# Fitting a minibinder to a Geobacter glycoside hydrolase

A tryptophan sits on a helix of this Geobacter glycoside hydrolase, offering a broad ring to pack against and an NH group for hydrogen bonding. Around it lie hydrophobic side chains and a few positive charges. Here we compare mutants of a 65-residue minibinder at that site. All structures and binding effects are model predictions and should not be taken as experimental findings.

Target sequence: MDRNTGTGSRLTVLFVESSKNFGGQERRIVHEARLLRDAGHRPLILCPPDALLCARAHAAGLIAAGVPMRNAMHPVAIRSLCTVIRREGVDVIYSHSAKDSWLGGIASLLTGVPLVRSRELLNPIKRAVSYNLLPKRVLACSNAVREHLIASGVDPRKVYVQYPPVATARFASVADEERLKTRRDLGLNGHFPVIACVAGFRGEKRQEDLIRAMALIRCPFPTARLVLAGSGWYVANLRGFAEEAGVADLVDCPGEREDVPALLANTDVFVLPSSLEPFGMSPVEAMAAGVPVVVTRTGGLAEIVTDGVDGIQVPVGDHGAIAAAVIRICSDRQLRDRLAAAGLRRASDFDEARAIKGLLGHFNDVIARRI

Starting binder: PSELEIEGEDDLRAIKFEDKFLKYMKKEMRKEGLSLDDDSIEDFFKKEVLKFDLQEFFNKIMAAQ

Computed backbone of the complex, before any changes:
């Protein structure tokens, strides 16, 4: 294997992942690993044996093995990492959380194989030491996350923006049979506009602002329907907000959906009203589906959507602005068509091929400097 | 925020380890008269990892005041 050719060489990438949960970060891990494999590279995943990631990686046909990861210097974990690195000819170690970055970072020091760390969250960073000490590069999922890392004391020379891959093709091409099945399943016939939000039910997603906006939207559009796809602890609060606003009859919470492309193919306007958003996968998915988007002017959303060009930006917490944006889009066909077309073009900037090329570029760069 | 709650216990353990790590490293590097910049910390950490088995090293770090 020619390690000094730069790009195009096949890579063995070791994912070290300590999380036992399976959320957006872990979905990205499986997604990126599948893309690496499909591009002819060799992803290997080490995670705790009882982690949901382990089972989900196996279900996706990925190579995953269980290693206990009880603390930042767990000796069994580090020995296992070093053994796998040497035996498998690992070219780069890749991590997403603090504990796995310590374990992977120590293995990196002991083996000489570089570590790349990804940050996908805007929650506080208490200590920058593991970012500055261990990885050769820190990948931020957006400029908002990059700025957050730098403000927290991470060396700006180490931090690069690497957008996550979005399966744009999956959202751009939905069979009419699948669209109609989802339309029937959700009871959407006779409703206009159909408004959707796809997000976990957590306080920072602020679906209550969209629920409150429905009270205003229903005035010009009495058959309007809101679909809140997702799950989480905040669902009882959201149902309470719908009752308080007098719009419970307009709001459907069908749970997490496996048919999100078909849902978006039935959607007239997509809204994500988050107060805190590192990137915003679902607005990009909606844009790829040809759906006009309304997003709050925050975090990753503010860089994904250019206000008035490929979507509409509104202030956080402003349900009146959300309603006005939705009403504008639904009342002005030329605006609606223009936003949809520009959104579709913008979504291609986040497609899988572009994202994986960028990720491999970072991997190849850190491998090249190893010499 | 619910994302913090999902990762919070593991992050808190990593934060505690990082606090102890910095205390240990500063103490030991001062004994050697070394600067405390990031490159010096990395070089010293690499040498210290090689001195001990990993469990012994972890125990020394966690004992730091």
């Amino acid at each position: 294997m020619d390690r000094n050719t730069g790009t195009g060489s096949r890579l063995t990438v070791l994912f070290v992942e300590s999380s036992k949960n399976f959320g957006g970060q872990e979905r990205r891990i499986v997604h990126e690993a599948r893309l690496l494999r499909d591009a002819g590279h060799r992803p290997l995943i080490l995670c705790p044996p009882d982690a949901l990631l382990c089972a989900r990686a196996h279900a996706a046909g990925l190579i995953a093995a269980g290693v206990p990861m009880r603390n930042a210097m767990h000796p069994v974990a580090i020995r296992s990492l070093c053994t796998v690195i040497r035996r498998e000819g690992v070219d780069v170690i890749y991590s997403h959380s603090a504990k796995d970055s310590w374990l992977g970072g120590i293995a990196s020091l002991l083996t000489g194989v570089p570590l790349v760390r990804s940050r996908e969250l805007l929650n506080p960073i208490k200590r920058a030491v593991s970012y500055n000490l261990l990885p050769k590069r820190v990948l931020a999922c957006s400029n908002a996350v990059r700025e957050h890392l730098i403000a927290s004391g991470v060396d700006p020379r180490k931090v690069y923006v690497q957008y996550p891959p979005v399966a744009t093709a999956r959202f751009a091409s939905v069979a009419d049979e699948e669209r109609l099945k989802t339309r029937r399943d959700l009871g959407l016939n006779g409703h206009f506009p159909v408004i959707a939000c796809v997000a976990g039910f957590r306080g920072e997603k602020r679906q209550e602002d969209l629920i409150r906006a429905m009270a205003l939207i229903r005035c010009p559009f009495p058959t309007a329907r809101l679909v809140l796809a997702g799950s989480g602890w905040y669902v009882a609060n959201l149902r309470g907000f719908a009752e308080e606003a007098g719009v419970a009859d307009l709001v459907d919470c069908p749970g997490e959906r496996e048919d999100v492309p078909a849902l978006l193919a039935n959607t007239d306007v997509f809204v994500l009203p988050s107060s805190l958003e590192p990137f915003g996968m679902s607005p990009v998915e909606a844009m790829a589906a040809g759906v006009p988007v309304v997003v709050t002017r925050t975090g990753g959303l503010a860089e994904i959507v250019t206000d008035g060009v490929d979507g509409i930006q509104v202030p956080v917490g402003d349900h009146g602005a959300i309603a006005a944006a939705v009403i504008r889009i639904c009342s002005d066909r030329q605006l609606r068509d223009r936003l949809a077309a520009a959104g579709l073009r913008r979504a291609s900037d986040f497609d899988e091929a572009r994202a994986i090329k960028g990720l491999l570029g970072h991997f190849n760069d850190v491998i090249a400097r190893r010499i | 925020p619910s994302e913090l709650e999902i990762e919070g216990e593991d992050d808190l353990r990593a934060i505690k380890f990082e606090d102890k790590f910095l205390k240990y490293m500063k103490k030991e590097m001062r004994k050697e008269g070394l600067s405390l910049d990031d490159d010096s910390i990395e070089d010293f950490f690499k040498k210290e990892v090689l001195k001990f088995d990993l469990q012994e090293f972890f125990n020394k770090i966690m004992a730091a005041q």

The tryptophan is the target's W102, and the binder's F17, E18, F21 and F45 all touch it. Each mutant is made from the running best, initially the starting binder, and compared with it. Changes always refer to binder residues.

## Around the tryptophan and its neighboring loops

Do R13Y, F17Y and D19Q together help, hurt or make no difference?

Prediction: They hurt badly. In the starting binder, F17 lies against the target's A72, M73 and W102, D19 forms a salt bridge with target R127, and R13 only grazes target R70. The mutant has no reliable pose. Burying a hydroxyl and removing a charge pair could both be costly, but their effects cannot be separated.

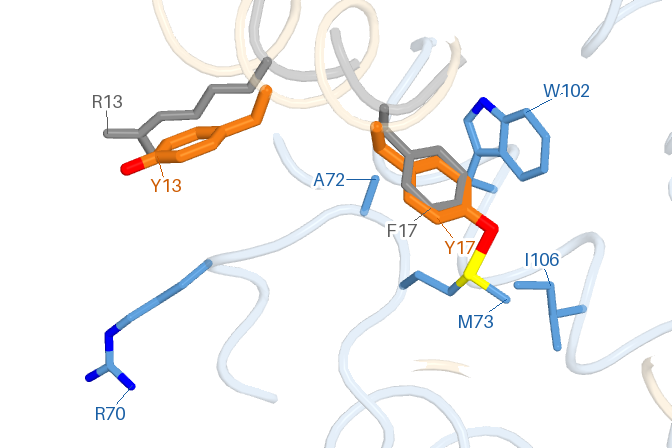
F17Y and R13Y near target R70, A72, M73 and W102, with old side chains in gray, new ones in orange and target residues in blue. In every panel, a dashed line is a polar contact in that particular model; the discussion ignores those that don't recur across predictions.

Can I order L4I, L22F and K46A without worrying about losing binding?

Prediction: No, binding likely drops. Beforehand, L4 touches the target's N123 and P124, L22 meets target V129, and K46 rests on target L109. The changes move a branch, add bulk and shorten a side chain, respectively. Any could disturb the fit, but the mutant's placement is too uncertain to tell.

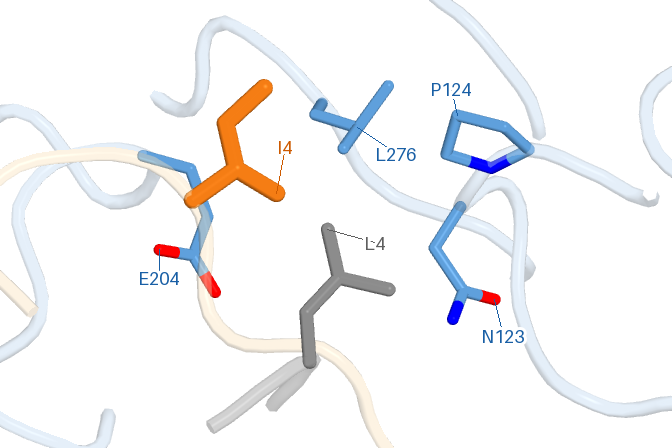
L4I, overlaid on the earlier pose, near target N123 and P124.

Would F17L, E18V and E42I make the binder better?

Prediction: Probably not; it looks far worse. The original E18 hydrogen-bonds to the target's W102 and S130, which a valine side chain cannot do. F17L also removes a ring from beside that tryptophan, while E42I alters a contact with target L133. Lost hydrogen bonds are a plausible cause, though there is no dependable pose to check.

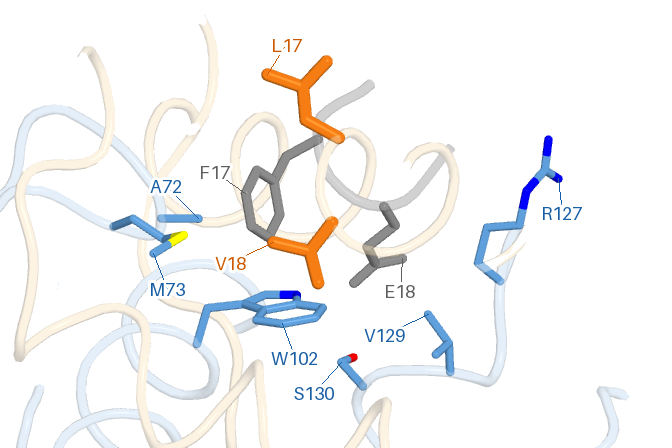
E18V and F17L, overlaid on the earlier pose, with target M73, W102, R127 and S130.

## Beside the target's A98 and K99

Is binding increased, decreased or unchanged by D10E?

Prediction: Essentially unchanged. Both aspartate and glutamate form a salt bridge with the target's K99, whose flexible side chain probably accommodates the extra length. The running best keeps D10.

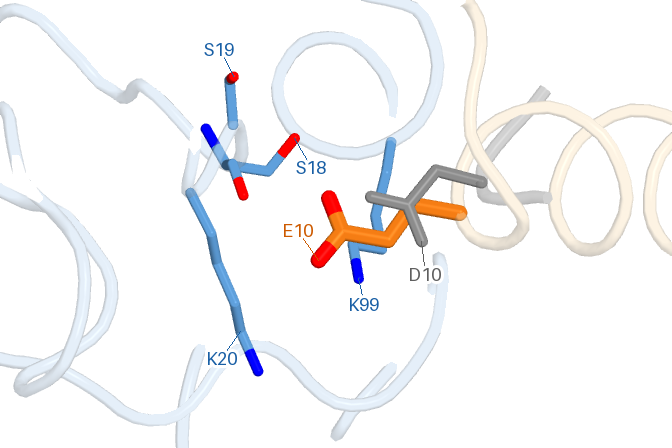
D10E with target K99, S18, S19 and K20.

How do D10W, E42V and Q55V rate: helpful, harmful or neutral?

Prediction: Very harmful. D10W replaces the partner of target K99 with a large, uncharged ring. The other changes shorten residues that touch the target's L133 and P75. The mutant cannot be placed with confidence, so the missing salt bridge is only one suspect.

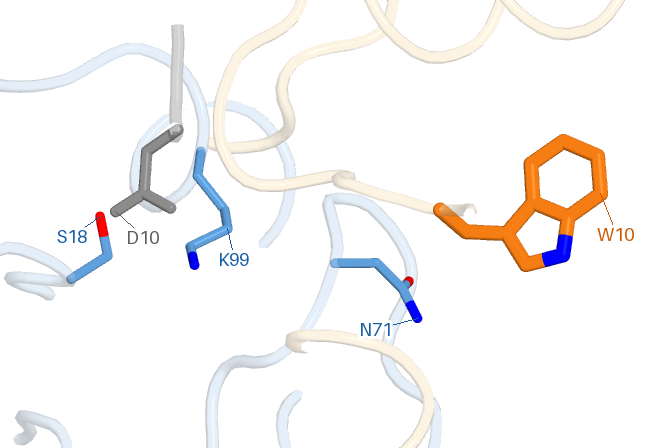
D10W, overlaid on the earlier pose, near target S18, N71 and K99.

Is A14I safe to order if I want to preserve binding?

Prediction: Yes, binding should improve greatly. Alanine, on the binder's second helix, scarcely reaches the target's A98, whereas isoleucine packs against both A98 and K99. The larger hydrophobic side chain seems to fill spare room. Elsewhere, binder I61 picks up target M73 and binder Q55 leaves target P75. This mutant becomes the running best.

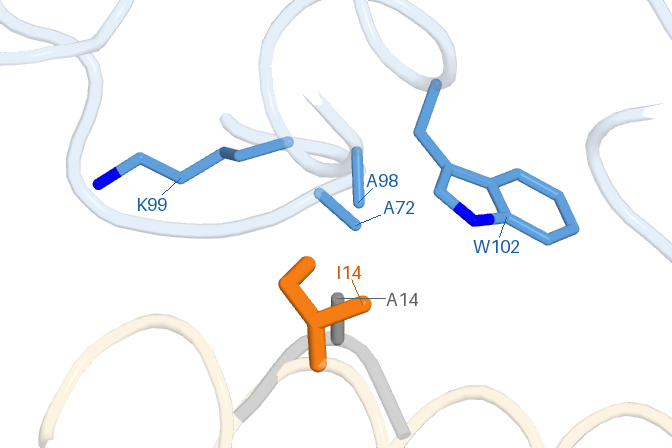
A14I among target A72, A98, K99 and W102.

## From the P124 loop to the hydrophobic helices

Would E7Y, E42T and F58Y improve the binder?

Prediction: Probably, yes. E7 has no lasting target contact, but Y7 lies against the target's P124, and aromatic rings often pair well with proline. T42 still touches target L133 while giving up a salt bridge to target K136, and Y58 stays on target N71 and M73.

The binder's first helix also gains a salt bridge from E3 to target K126 and packing from I6 to target P124. Better anchoring of this helix may explain the gain, although no change is tested alone. All three enter the running best.

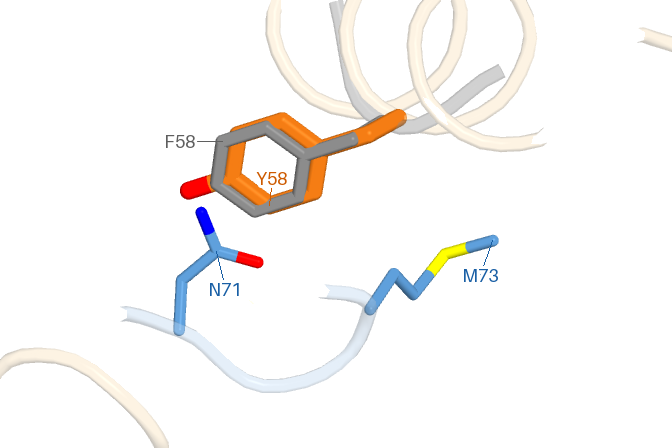
F58Y beside target N71 and M73.

How should we classify binding after I14E, T42I and F45A: increased, decreased or unchanged?

Prediction: Decreased. F45 spans the target's W102, I106, L109 and L133, of which alanine retains only L133. E14 stays on target A98 and K99 but loses A72. I42 adds target N132, and binder V49 shifts from target L110 to I106 and L109, yet this repacking apparently cannot make up for the lost hydrophobic surface.

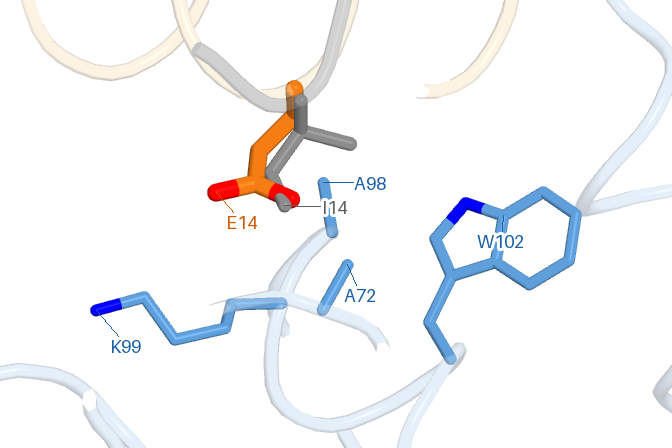
I14E with target A72, A98, K99 and W102.

Does D11E help, hurt or come out neutral?

Prediction: Neutral. Aspartate just brushes the target's A98, and glutamate just brushes its N123. Neither seems engaged enough to matter, and D11 stays.

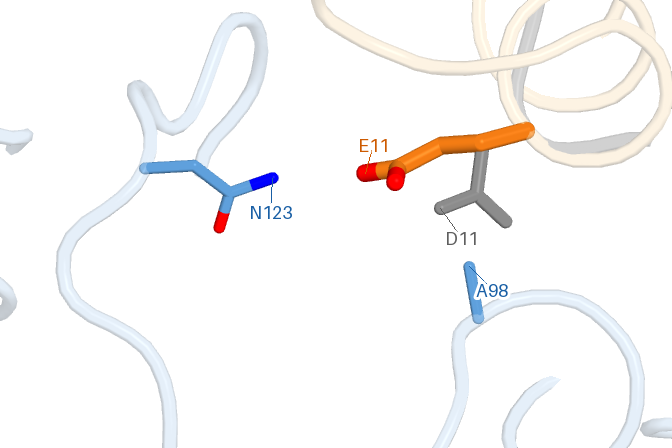
D11E near target A98 and N123.

Could I order Y7W, F21Y and I41W and expect to keep binding?

Prediction: Yes, binding should hold steady. W7 keeps the packing on target P124, hydrogen-bonds to its backbone and reaches target K126. Y21 meets the target's W102, V129 and L133 as phenylalanine does, and binder position 41 remains marginal. The added contacts bring no clear net benefit, so the running best stands.

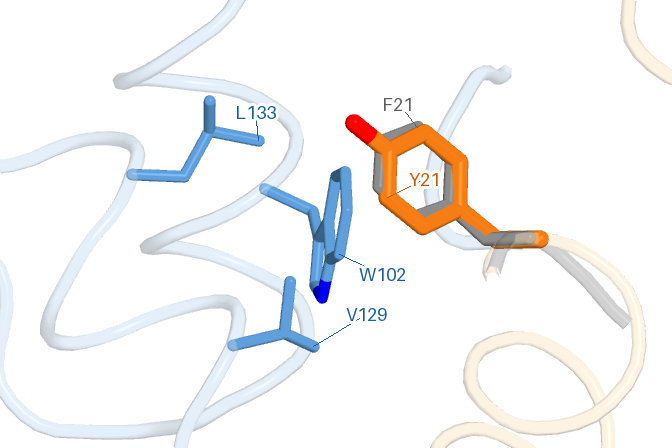
F21Y against target W102, V129 and L133.

Would F45H make a better binder?

Prediction: Probably not; it looks much worse. Histidine, here on the binder's third helix, keeps the target's L109 and L133 but loses W102 and I106. Because this change comes alone, it shows that position 45 matters in the model. A smaller, more polar ring appears poorly suited to this greasy patch.

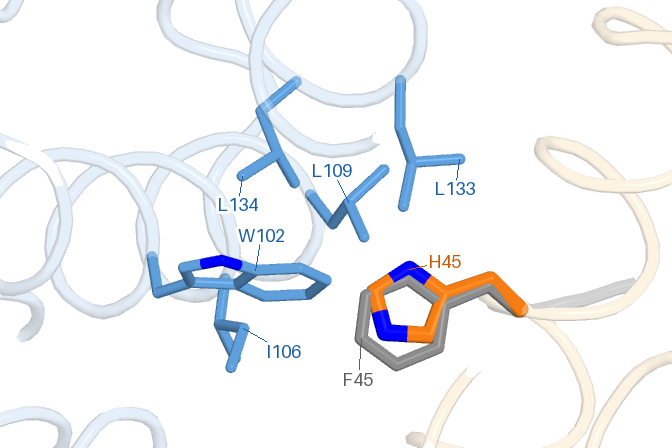
F45H among target W102, I106, L109 and L133.

With I14M, D19F and I41V, does binding increase, decrease or stay unchanged?

Prediction: It decreases. M14 retains isoleucine's partners and adds target W102, while V41 hardly engages the target. F19 touches target R127 but cannot replace the aspartate's salt bridge. Binder I6 also leaves target P124, and binder D38 approaches the like-charged target D155. Poorer electrostatics may outweigh the extra packing.

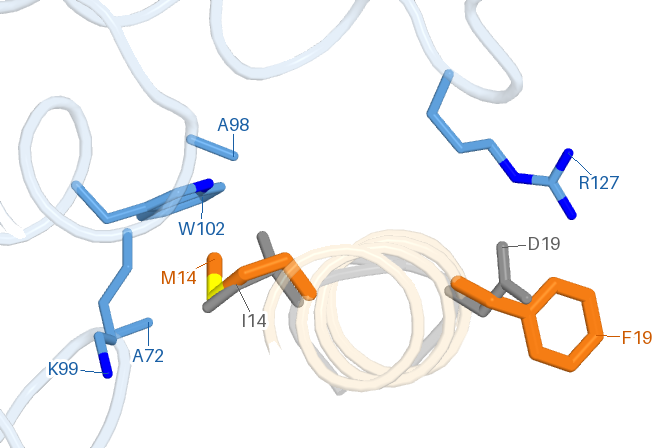
I14M and D19F with target A72, A98, K99, W102 and R127.

## Along the binder's third and fourth helices

What is the verdict on D11I, F45P and V49A: helpful, harmful or neutral?

Prediction: Harmful, by a wide margin. Proline removes the ring that covers the target's hydrophobic patch and may distort the binder's third helix. V49A trims a side chain that touches target L110, while D11I alters a peripheral position. No trustworthy pose emerges, but trouble at position 45 would fit the other substitutions there.

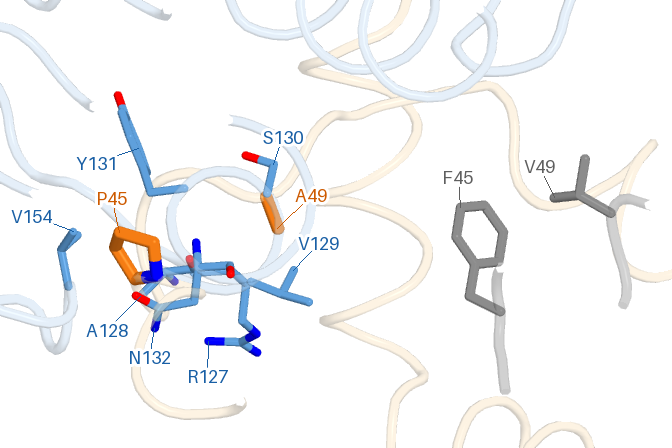
F45P and V49A, overlaid on the earlier pose, with target R127 through N132 and V154.

Can I order D38N without fear of weaker binding?

Prediction: Yes, binding should stay about level. Asparagine packs against the target's N132, which aspartate only skims. That closer contact seems to count for little, and D38 remains.

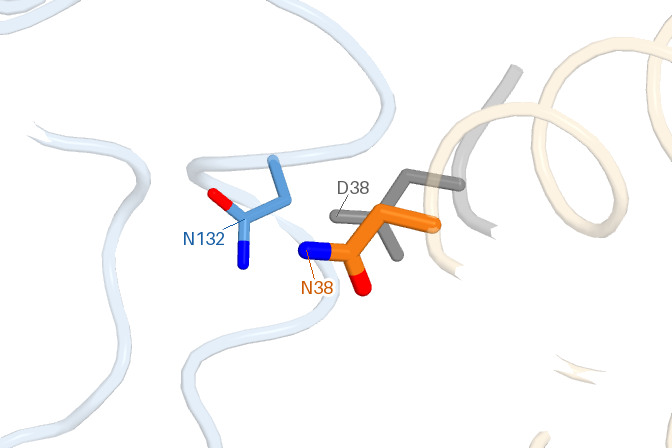
D38N beside target N132.

Would L22M, V49L and F57L make the binder better?

Prediction: Probably, yes. V49 touches the target's L110, whereas L49 reaches its I106 and L109, alongside binder F45. M22 stays on target V129 and L57 on target M73. Contacts with target L133 also rearrange: binder D38 now packs there, T42 trades packing for a hydrogen bond to its backbone, and F45 lets go. Fuller coverage of the hydrophobic patch is a reasonable explanation, but the credit belongs to the set. All three changes are kept.

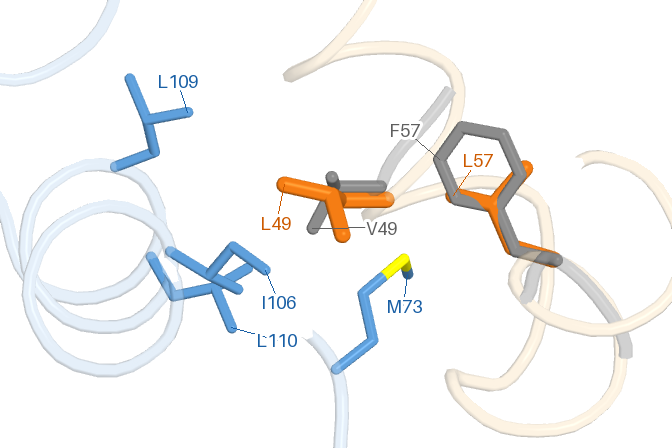
V49L and F57L with target M73, I106, L109 and L110.

## The whole interface

The overall best combines A14I, E7Y, E42T, F58Y, L22M, V49L and F57L. It is predicted to be far better than the starting binder, with a confidently modelled interface.

Final binder: PSELEIYGEDDLRIIKFEDKFMKYMKKEMRKEGLSLDDDSITDFFKKELLKFDLQELYNKIMAAQ

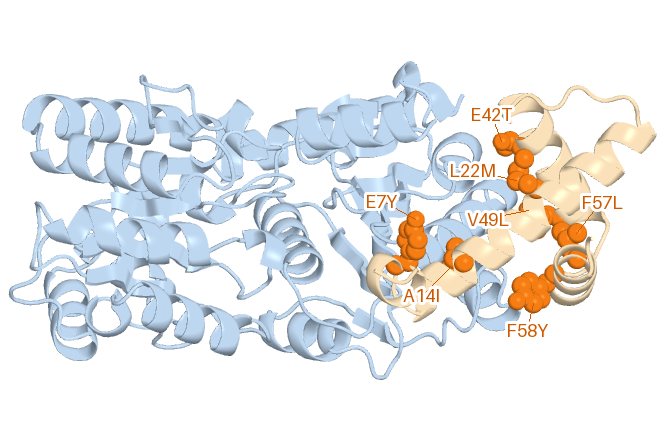
The final complex, with the target in pale blue, the binder in pale orange and side chains that differ from the start as orange spheres.

The predictions favor a hydrophobic core around the target's W102. The clearest evidence supports isoleucine at binder position 14, against target A72, A98 and K99, and phenylalanine at 45, against target W102, I106 and L109. Binder F17, F21 and L49 extend that core. Farther out, binder Y7 covers target P124, while binder L57, Y58 and I61 gather around target M73, though none is tested alone.

The favored designs also keep their polar partners: E18 for the target's W102 and S130, D19 for its R127, and an acid of either length at position 10 for its K99. Modest swaps at binder positions 11 and 38 make little predicted difference. The predictions argue against a small, polar or helix-breaking residue at 45 and, more tentatively, against trading those hydrogen bonds and salt bridges for hydrophobic side chains.